# Substitutions in a minibinder against an IS200-like transposase domain

The target is a transposase IS200-like domain-containing protein from a Verrucomicrobiota bacterium, and the sequence used may be just one domain of it. The site spans β-strands and neighboring loops and helices, mixing aromatic side chains with charged ones.

Target sequence: MFQKYDPPLFFVTFCTANRRRIVASKCAHETLVAYGRNAIDHNIALGRYVIMPDHIHLFVAGDHKFDLGIWVRGLKRVVAAAVTGGRHEKDSAAETAAATTMRAISRIPRSPLSAGFWRRGFFDHLIRNGGSYSQKWNYVRDNPIRAGLVVSREEWPYQGEIVEIDHE

The starting design is a helical minibinder of 69 residues: RFLRRDRRLSRRDRRLFRRYARYQRRRFRRGRGRNRELEREFDDVPIELQFRMFDLLNDFREDDFDRLR

Modelled complex:
Amino acid sequence: MFQKYDPPLFFVTFCTANRRRIVASKCAHETLVAYGRNAIDHNIALGRYVIMPDHIHLFVAGDHKFDLGIWVRGLKRVVAAAVTGGRHEKDSAAETAAATTMRAISRIPRSPLSAGFWRRGFFDHLIRNGGSYSQKWNYVRDNPIRAGLVVSREEWPYQGEIVEIDHE
Amino acid sequence: RFLRRDRRLSRRDRRLFRRYARYQRRRFRRGRGRNRELEREFDDVPIELQFRMFDLLNDFREDDFDRLR
């Protein structure tokens, strides 16, 4: 066994505040990919995902130390920062981005123009077996077609797979 | 609206949704462990309804869960 345990696989979904259509973009997509790639160094496997205009579906597995809540909150923070002010990072380059971000979050109430980028929280569901994984993935991968955004799966650019997860 | 707008959703399905929504809220706020039986019950729901429930959960504000009764 290459690991002592099969890591649990989670289906995760979360949406923007007020269903604003602001995350189906190259900027959000590249940020999600970078976050998922960096997570590999921490034994966190971001697998398949679909970024819809106002919500994200993804599948993620981690080891027994994995804190899904912390990980999802981090993803939400970096995507929100990139979409609302990717250019703002240059303005705070003199300070460490982490320190500035933490101070800004703890002190500043939500701005009048932003009621919050994301709805608070997220929802997750444990994937019990390969049948359930396939069923949920096949459904969610067709979301862009059901939403009338594209006519085939391949036409939706804001989707992918970072780590292939063999769940079955 | 979504729970009764189109079809006569069974009382059992509405109860399952409220239980599942409350379960998700508790886990988010308190970090409680998984309720395997409830997740299995949810998995038995047709996939289209499962995702409609996820959409409803994503539409609700956190305080809206207190109004599900």

However plausible they look, all structures and binding effects here are computed, not measured. Each design adds substitutions to the incumbent, the best design so far, and is compared with it. Substitutions are always in the binder, and the target's residues are identified as such.

## Design 1: N58S and E62P

N58, in helix 3, hydrogen-bonds to target T13 and the backbone at target R119, and packs against target C15. E62, in helix 4, forms a salt bridge with target R120.

With N58S and E62P, the binder is predicted to bind less avidly. Both new residues only graze the target. Serine is probably too short to reach asparagine's partners, and proline has no charge for a salt bridge.

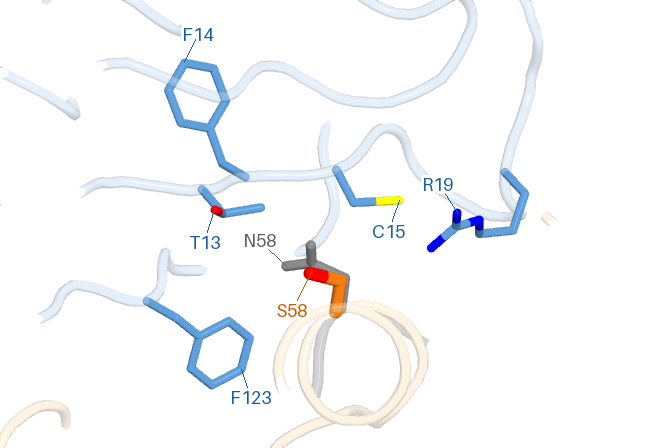
N58S near target T13, C15 and R19, with the old side chain gray, the new one orange and target residues blue. The close-ups each come from a single predicted structure, whose polar contacts are dashed; the text follows the consensus of the predictions, so the two can differ.

## Design 2: R40E and L57E

R40, in helix 2, lies against target R128, and L57, in helix 3, against target F123.

These substitutions are predicted to weaken binding. E40 still touches target R128, but E57 finds no lasting partner, and nearby backbone hydrogen bonds to target R19 and R119 disappear. A carboxylate is likely a poor replacement for leucine beside an aromatic ring.

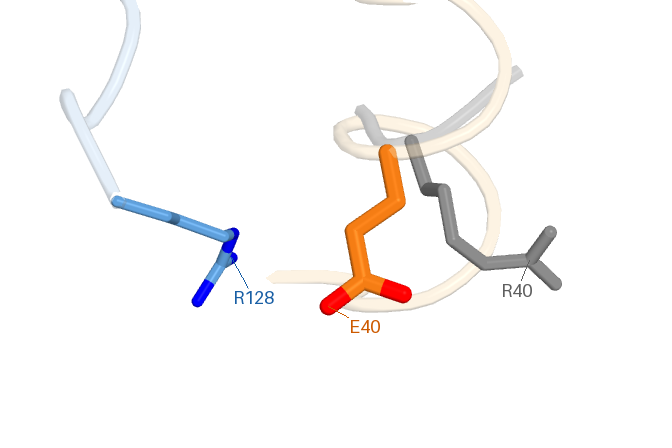
R40E beside target R128.

## Design 3: R25F and I47V

R25, in helix 1, has no stable contact with the target. I47, in helix 3, rests on target Q135, K136 and Y139.

For this variant, predicted affinity improves, and it becomes the incumbent. V47 keeps the same partners, while F25 reaches target F123. The added aromatic packing is the likelier cause, although neither substitution is tested alone.

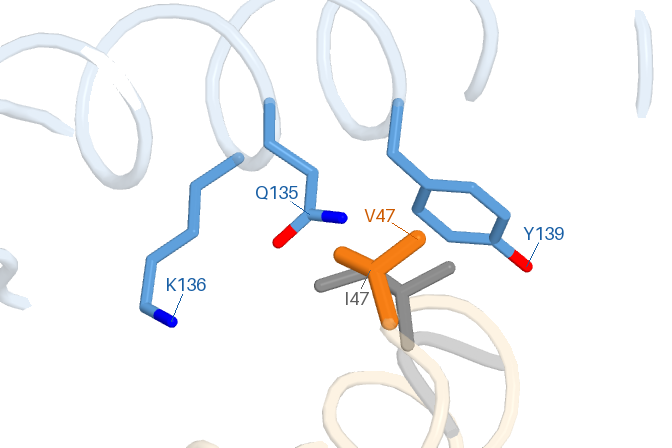
I47V beside target Q135, K136 and Y139.

## Design 4: F54H and N58R

F54, in helix 3, packs against target F11, T13 and H125. One turn along, N58 hydrogen-bonds to target T13 and touches target F14 and C15.

The binder bearing F54H and N58R is predicted to underperform the incumbent. H54 merely brushes target F11. R58 packs against target C15 and H55, but loses the bond to T13 and brings positive charge near target R19. Lost packing and repulsion may both contribute.

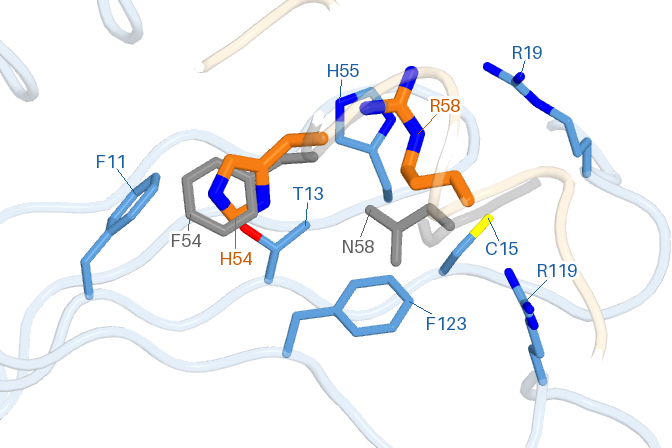
N58R and F54H among target F11, T13, C15, R19 and H55.

## Design 5: R34G and F54I

R34, in the loop after helix 1, lies on target F10 and L126 and forms a salt bridge with target D124. F54 covers target F11, T13 and H125.

With this pair, the binder is expected to bind far less avidly. Glycine has no side chain to replace those contacts. I54 touches target T13 and F123 but leaves F11 and H125, suggesting that a hydrophobic side chain here also needs the right shape.

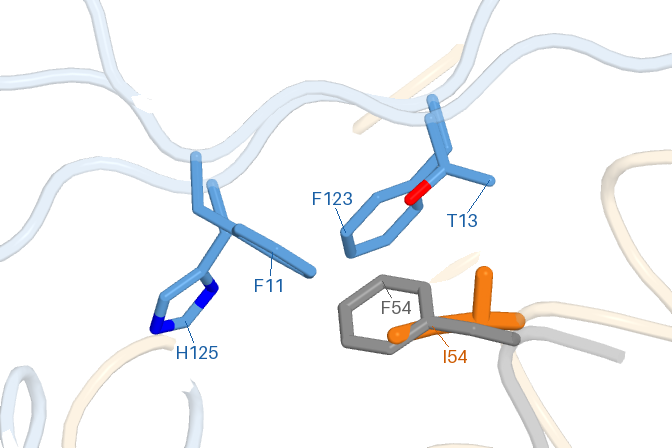
F54I among target F11, T13, F123 and H125.

## Design 6: F28Y and E48L

F28, in helix 1, lies against the target loop at R120 and G121. E48, in helix 3, touches target Y139.

These substitutions make predicted binding weaker. L48 retains its partner, but Y28 loses steady contact, and F54 slips off target T13 and H125. Tyrosine's hydroxyl may be awkward to fit against the loop.

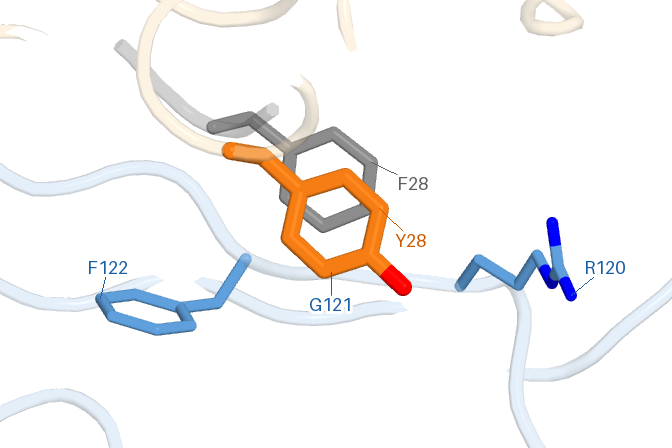
F28Y near target R120, G121 and F122.

## Design 7: F25E, F28S and R34K

F25 packs against target F123, and F28 against target R120 and G121. R34 contacts target F10, D124 and L126.

For the triple variant, computed affinity declines sharply. E25 and K34 hold no stable contacts, and S28 only skims the loop, so the blame cannot be divided. Lysine keeps arginine's charge but not its contacts, perhaps because it lacks the flat end group that can lie against a surface.

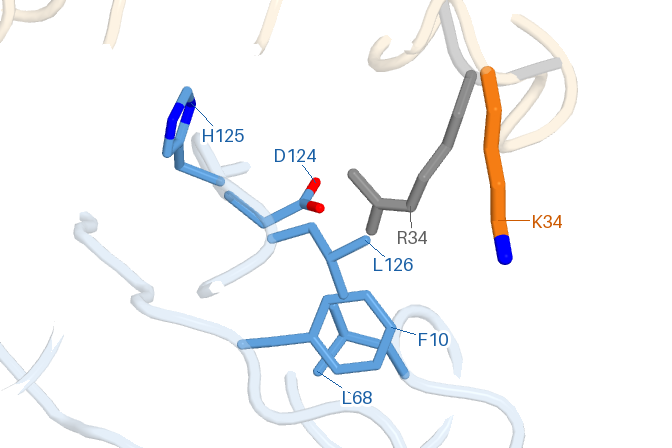
R34K near target F10, D124 and L126.

## Design 8: F28I and R34Y

F28 sits on target R120 and G121, while R34 pairs with target D124 and packs against target F10 and L126.

The binder bearing F28I and R34Y is predicted to outperform the incumbent and replaces it. I28 packs against target G121 and F123. Y34 keeps all of arginine's partners, now hydrogen-bonding to D124. Binder R32 also engages, forming a salt bridge with target D124 and bonding to the backbone of target F122. The gain may come from this whole rearrangement.

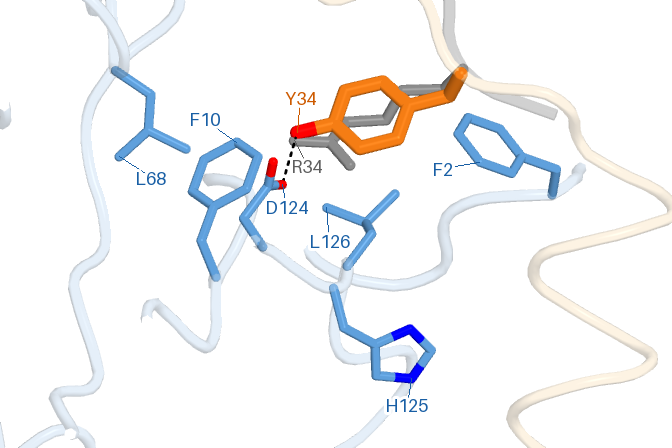
R34Y among target F10, D124 and L126.

## Design 9: V47W, F51W and L57F

All three positions are in helix 3. V47 touches target Q135, K136 and Y139, and F51 touches target F11, K136, Y139 and V140. L57 packs against target F123 and makes a backbone hydrogen bond with target R119.

With these substitutions, the binder is predicted to bind much less avidly. No reliable bound arrangement emerges, so new contacts cannot be read. Every side chain grows, making overcrowding a reasonable guess.

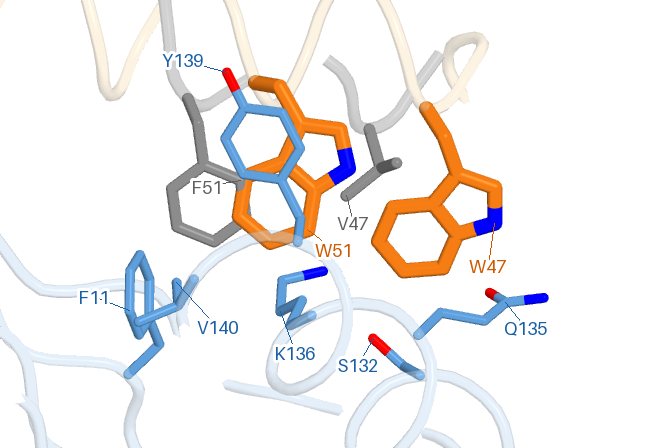
F51W and V47W with target F11, Q135, K136, Y139 and V140.

## Design 10: E39W and F42T

In helix 2, E39 and F42 both lie against target H125. E39 also hydrogen-bonds to that histidine and to the backbone of target L126.

The pair is predicted to make binding far weaker. The binder's placement is again too uncertain to interpret. Removing both a hydrogen-bond acceptor and a ring from beside the histidine may be responsible.

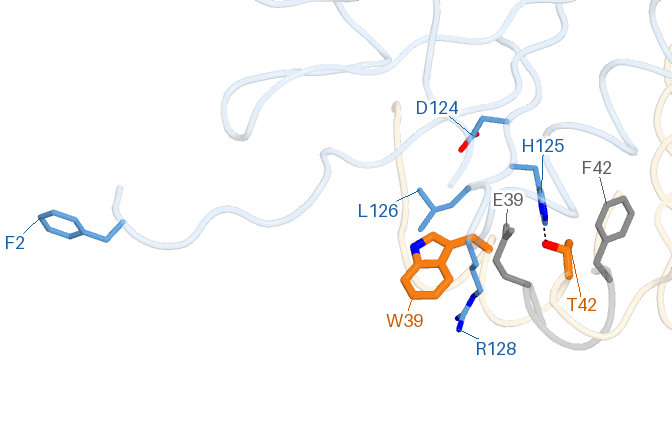
E39W and F42T with target H125, L126 and R128.

## Design 11: F25E and L57M

F25 and L57 both pack against target F123, and L57 makes a backbone hydrogen bond with target R119.

For this variant, predicted affinity falls steeply. M57 keeps the packing but not the hydrogen bond. E25 loses contact, I28 leaves target G121 and F123, and R32 loses its bond to target F122. As in design 7, glutamate at 25 accompanies a large loss, suggesting that this position needs a nonpolar side chain.

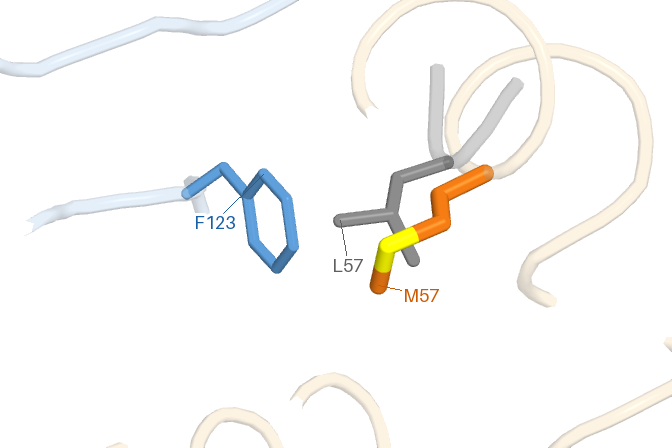
L57M beside target F123.

## Design 12: R27E and D55S

R27, in helix 1, forms a salt bridge with target D124. D55, in helix 3, only grazes target R19.

The binder bearing R27E and D55S is predicted to fall far short of the incumbent. S55 is as marginal as the aspartate was, but E27 loses the salt bridge, and I28 and R32 lose contacts too. Reversing the charge near target D124 probably unsettles this part of the binder.

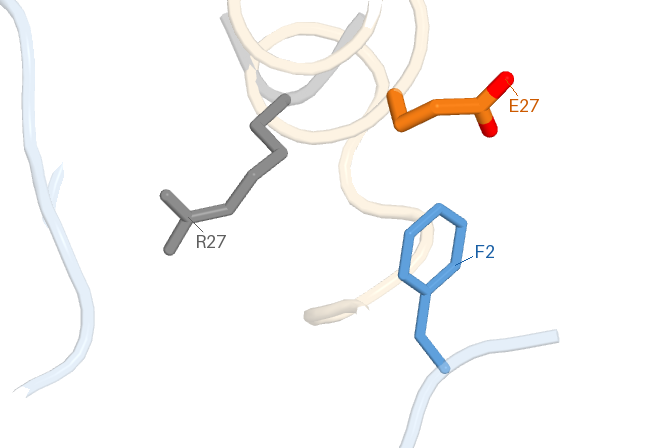
R27E with target F2, the old binder laid onto the new pose.

## Design 13: E48P, F51M and D59S

Along helix 3, E48 touches target Y139, and F51 packs against target F11, K136, Y139 and V140. D59 forms a salt bridge with target R19.

With these substitutions, the binder is predicted to bind more avidly, and this becomes the incumbent. P48 stays on target Y139, M51 keeps every partner except V140, and S59 gives up the salt bridge. Meanwhile, N58 gains hydrogen bonds with target R19 and R119. Flexible methionine and a proline near the helix's start may help it settle, but the contacts do not clearly explain the gain.

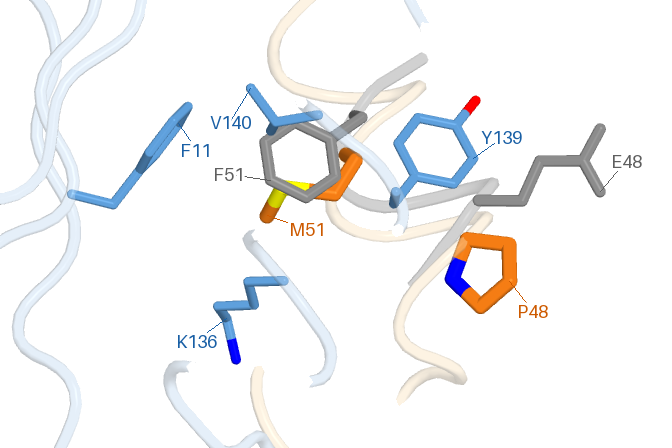
F51M and E48P near target F11, K136, Y139 and V140.

## Design 14: N58M and S59D

N58 now hydrogen-bonds with target T13, R19 and R119 and packs against target C15. S59 lightly touches target R19 and R119.

These substitutions weaken predicted binding, even though D59 restores the salt bridge. M58 packs against target T13, C15, R19 and H55 but cannot make asparagine's side-chain hydrogen bonds, which may matter more. Helix 4 also loses packing on target R119 and R120.

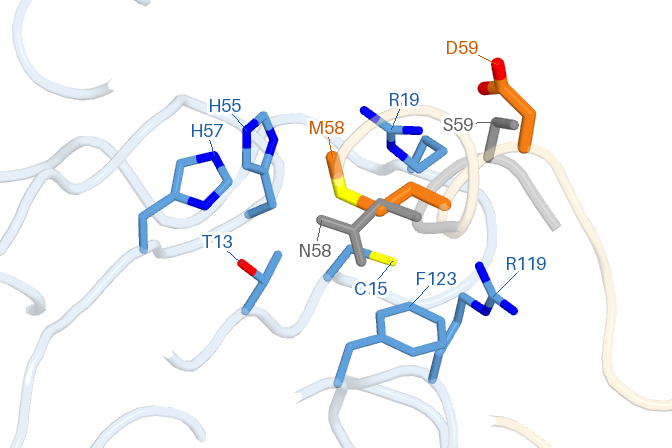
N58M and S59D near target T13, C15, R19, H55 and R119.

## Design 15: N58M and F60M

N58 links target T13, R19 and R119. F60, in the following loop, makes a backbone hydrogen bond with target R119.

For this variant, modelled affinity declines. M60 preserves that bond, which needs no particular side chain. M58 again trades hydrogen bonds for packing, and E62 loses packing on target R119 and R120. Position 58 is the likelier source of the loss.

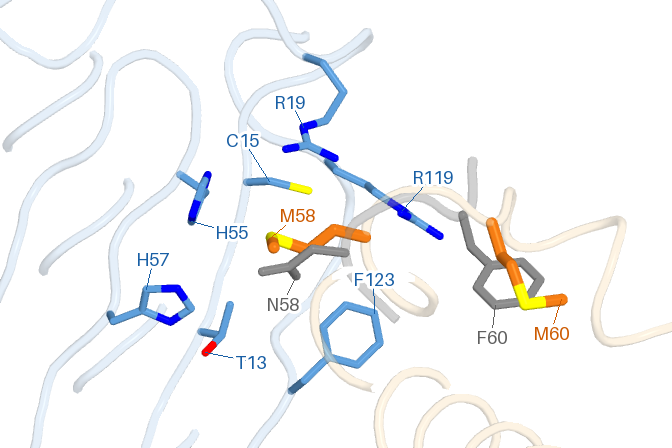
N58M and F60M near target T13, C15, H55, R119 and F123.

## Design 16: Y34R and F54E

Y34 packs against target F10 and D124 and hydrogen-bonds to the latter. F54 sits among target F11, F123, D124 and H125.

The binder bearing Y34R and F54E is predicted to do far worse than the incumbent. R34 recovers its original contacts, but E54 scarcely reaches target F11 and T13. Since earlier incumbents carried R34, the main cost probably comes from putting a charge in this aromatic patch.

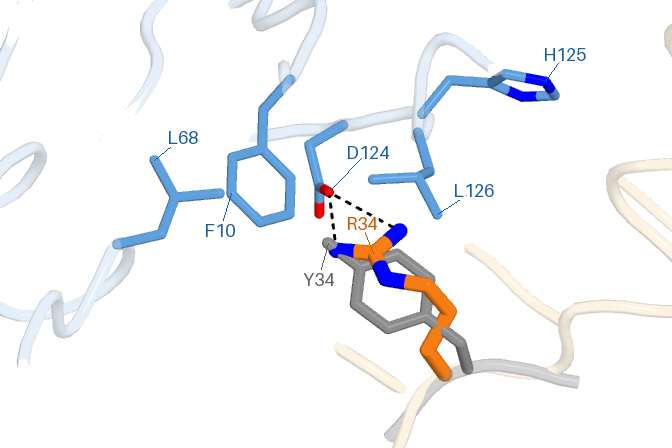
Y34R among target F10, D124 and L126.

## Design 17: R27M, N58M and F60M

R27 pairs with target D124, N58 bonds with target T13, R19 and R119, and the backbone of F60 bonds with target R119.

With these methionines, the binder is expected to bind less avidly. M27 only brushes target D124, M58 substitutes packing for side-chain hydrogen bonds, and M60 keeps its backbone bond. The loss is milder than in design 12, consistent with removing a favorable charge costing less than reversing it.

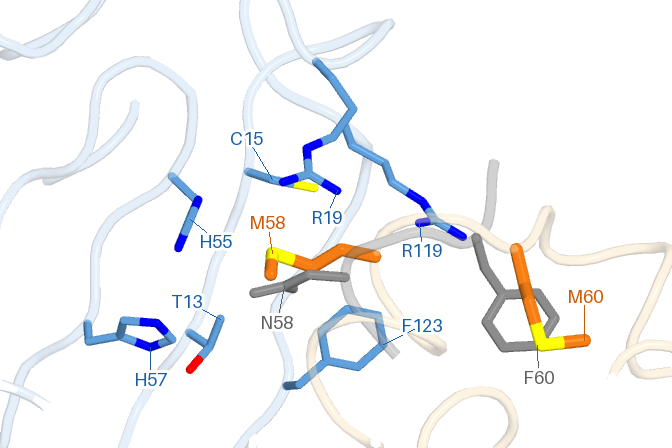
N58M and F60M with target T13, C15, R19, H55 and R119.

## Design 18: R27M and N58M

Here F60 stays, and the substitutions fall on R27, the partner of target D124, and N58, the partner of target T13, R19 and R119.

R27M and N58M are predicted to make binding weaker. Both methionines behave as in design 17, so the loss does not require F60M. Giving up the salt bridge and hydrogen bonds seems sufficient.

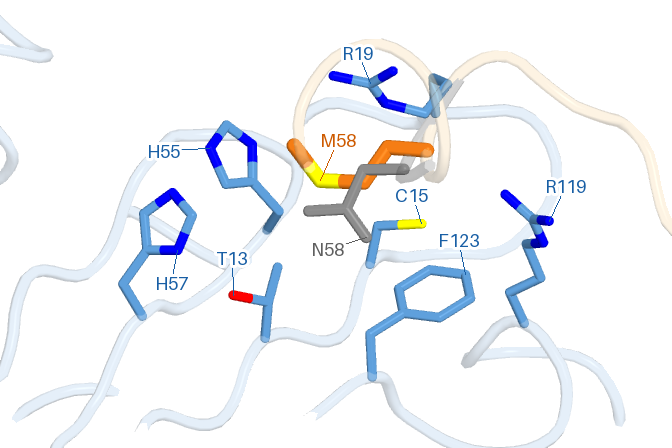
N58M among target T13, C15, H55, R119 and F123.

## The final design

The best overall is design 13, which carries R25F, F28I, R34Y, I47V, E48P, F51M and D59S. It is predicted to bind far better than the starting design, and its interface is modelled with confidence.

Final sequence: RFLRRDRRLSRRDRRLFRRYARYQFRRIRRGRGYNRELEREFDDVPVPLQMRMFDLLNSFREDDFDRLR

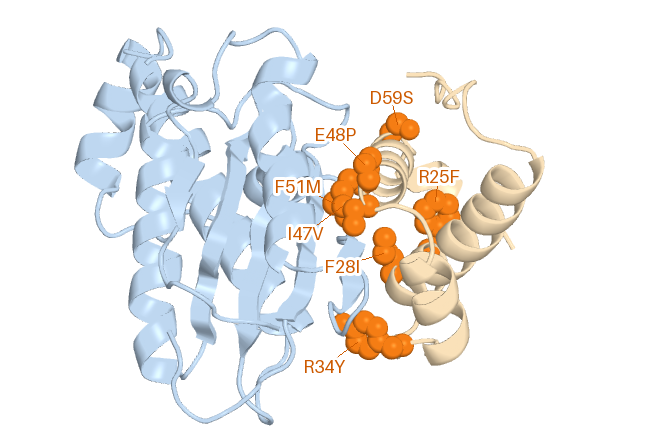
The final complex, with the target pale blue, the binder pale orange and side chains that differ from the start as orange spheres.

## What this target wants from a binder

Because substitutions come in groups, preferences at single positions are inferences. The predictions favor nonpolar packing around target F123, supplied by binder F25, I28, F54, L57 and F65. Phenylalanine suits position 54, where it also reaches target F11 and H125, and designs with histidine, isoleucine or glutamate there all fare worse. Against the target helix bearing K136 and Y139, the favored set is modest in size: V47, P48 and M51.

The predictions also favor specific polar partners. Target D124 takes positive charge from binder R27 and R32 and a hydrogen bond from Y34, whose ring covers target F10. Target H125 is held by binder E39, F42 and D43. Asparagine at 58 links target T13, R19 and R119, and no design with serine, arginine or methionine there matches it. The salt bridge from position 59 appears dispensable.

The predictions argue against glutamate at 25, 27, 54 or 57, tyrosine or serine at 28, glycine or lysine at 34, replacing E39 and F42 together, and enlarging several side chains of helix 3 at once.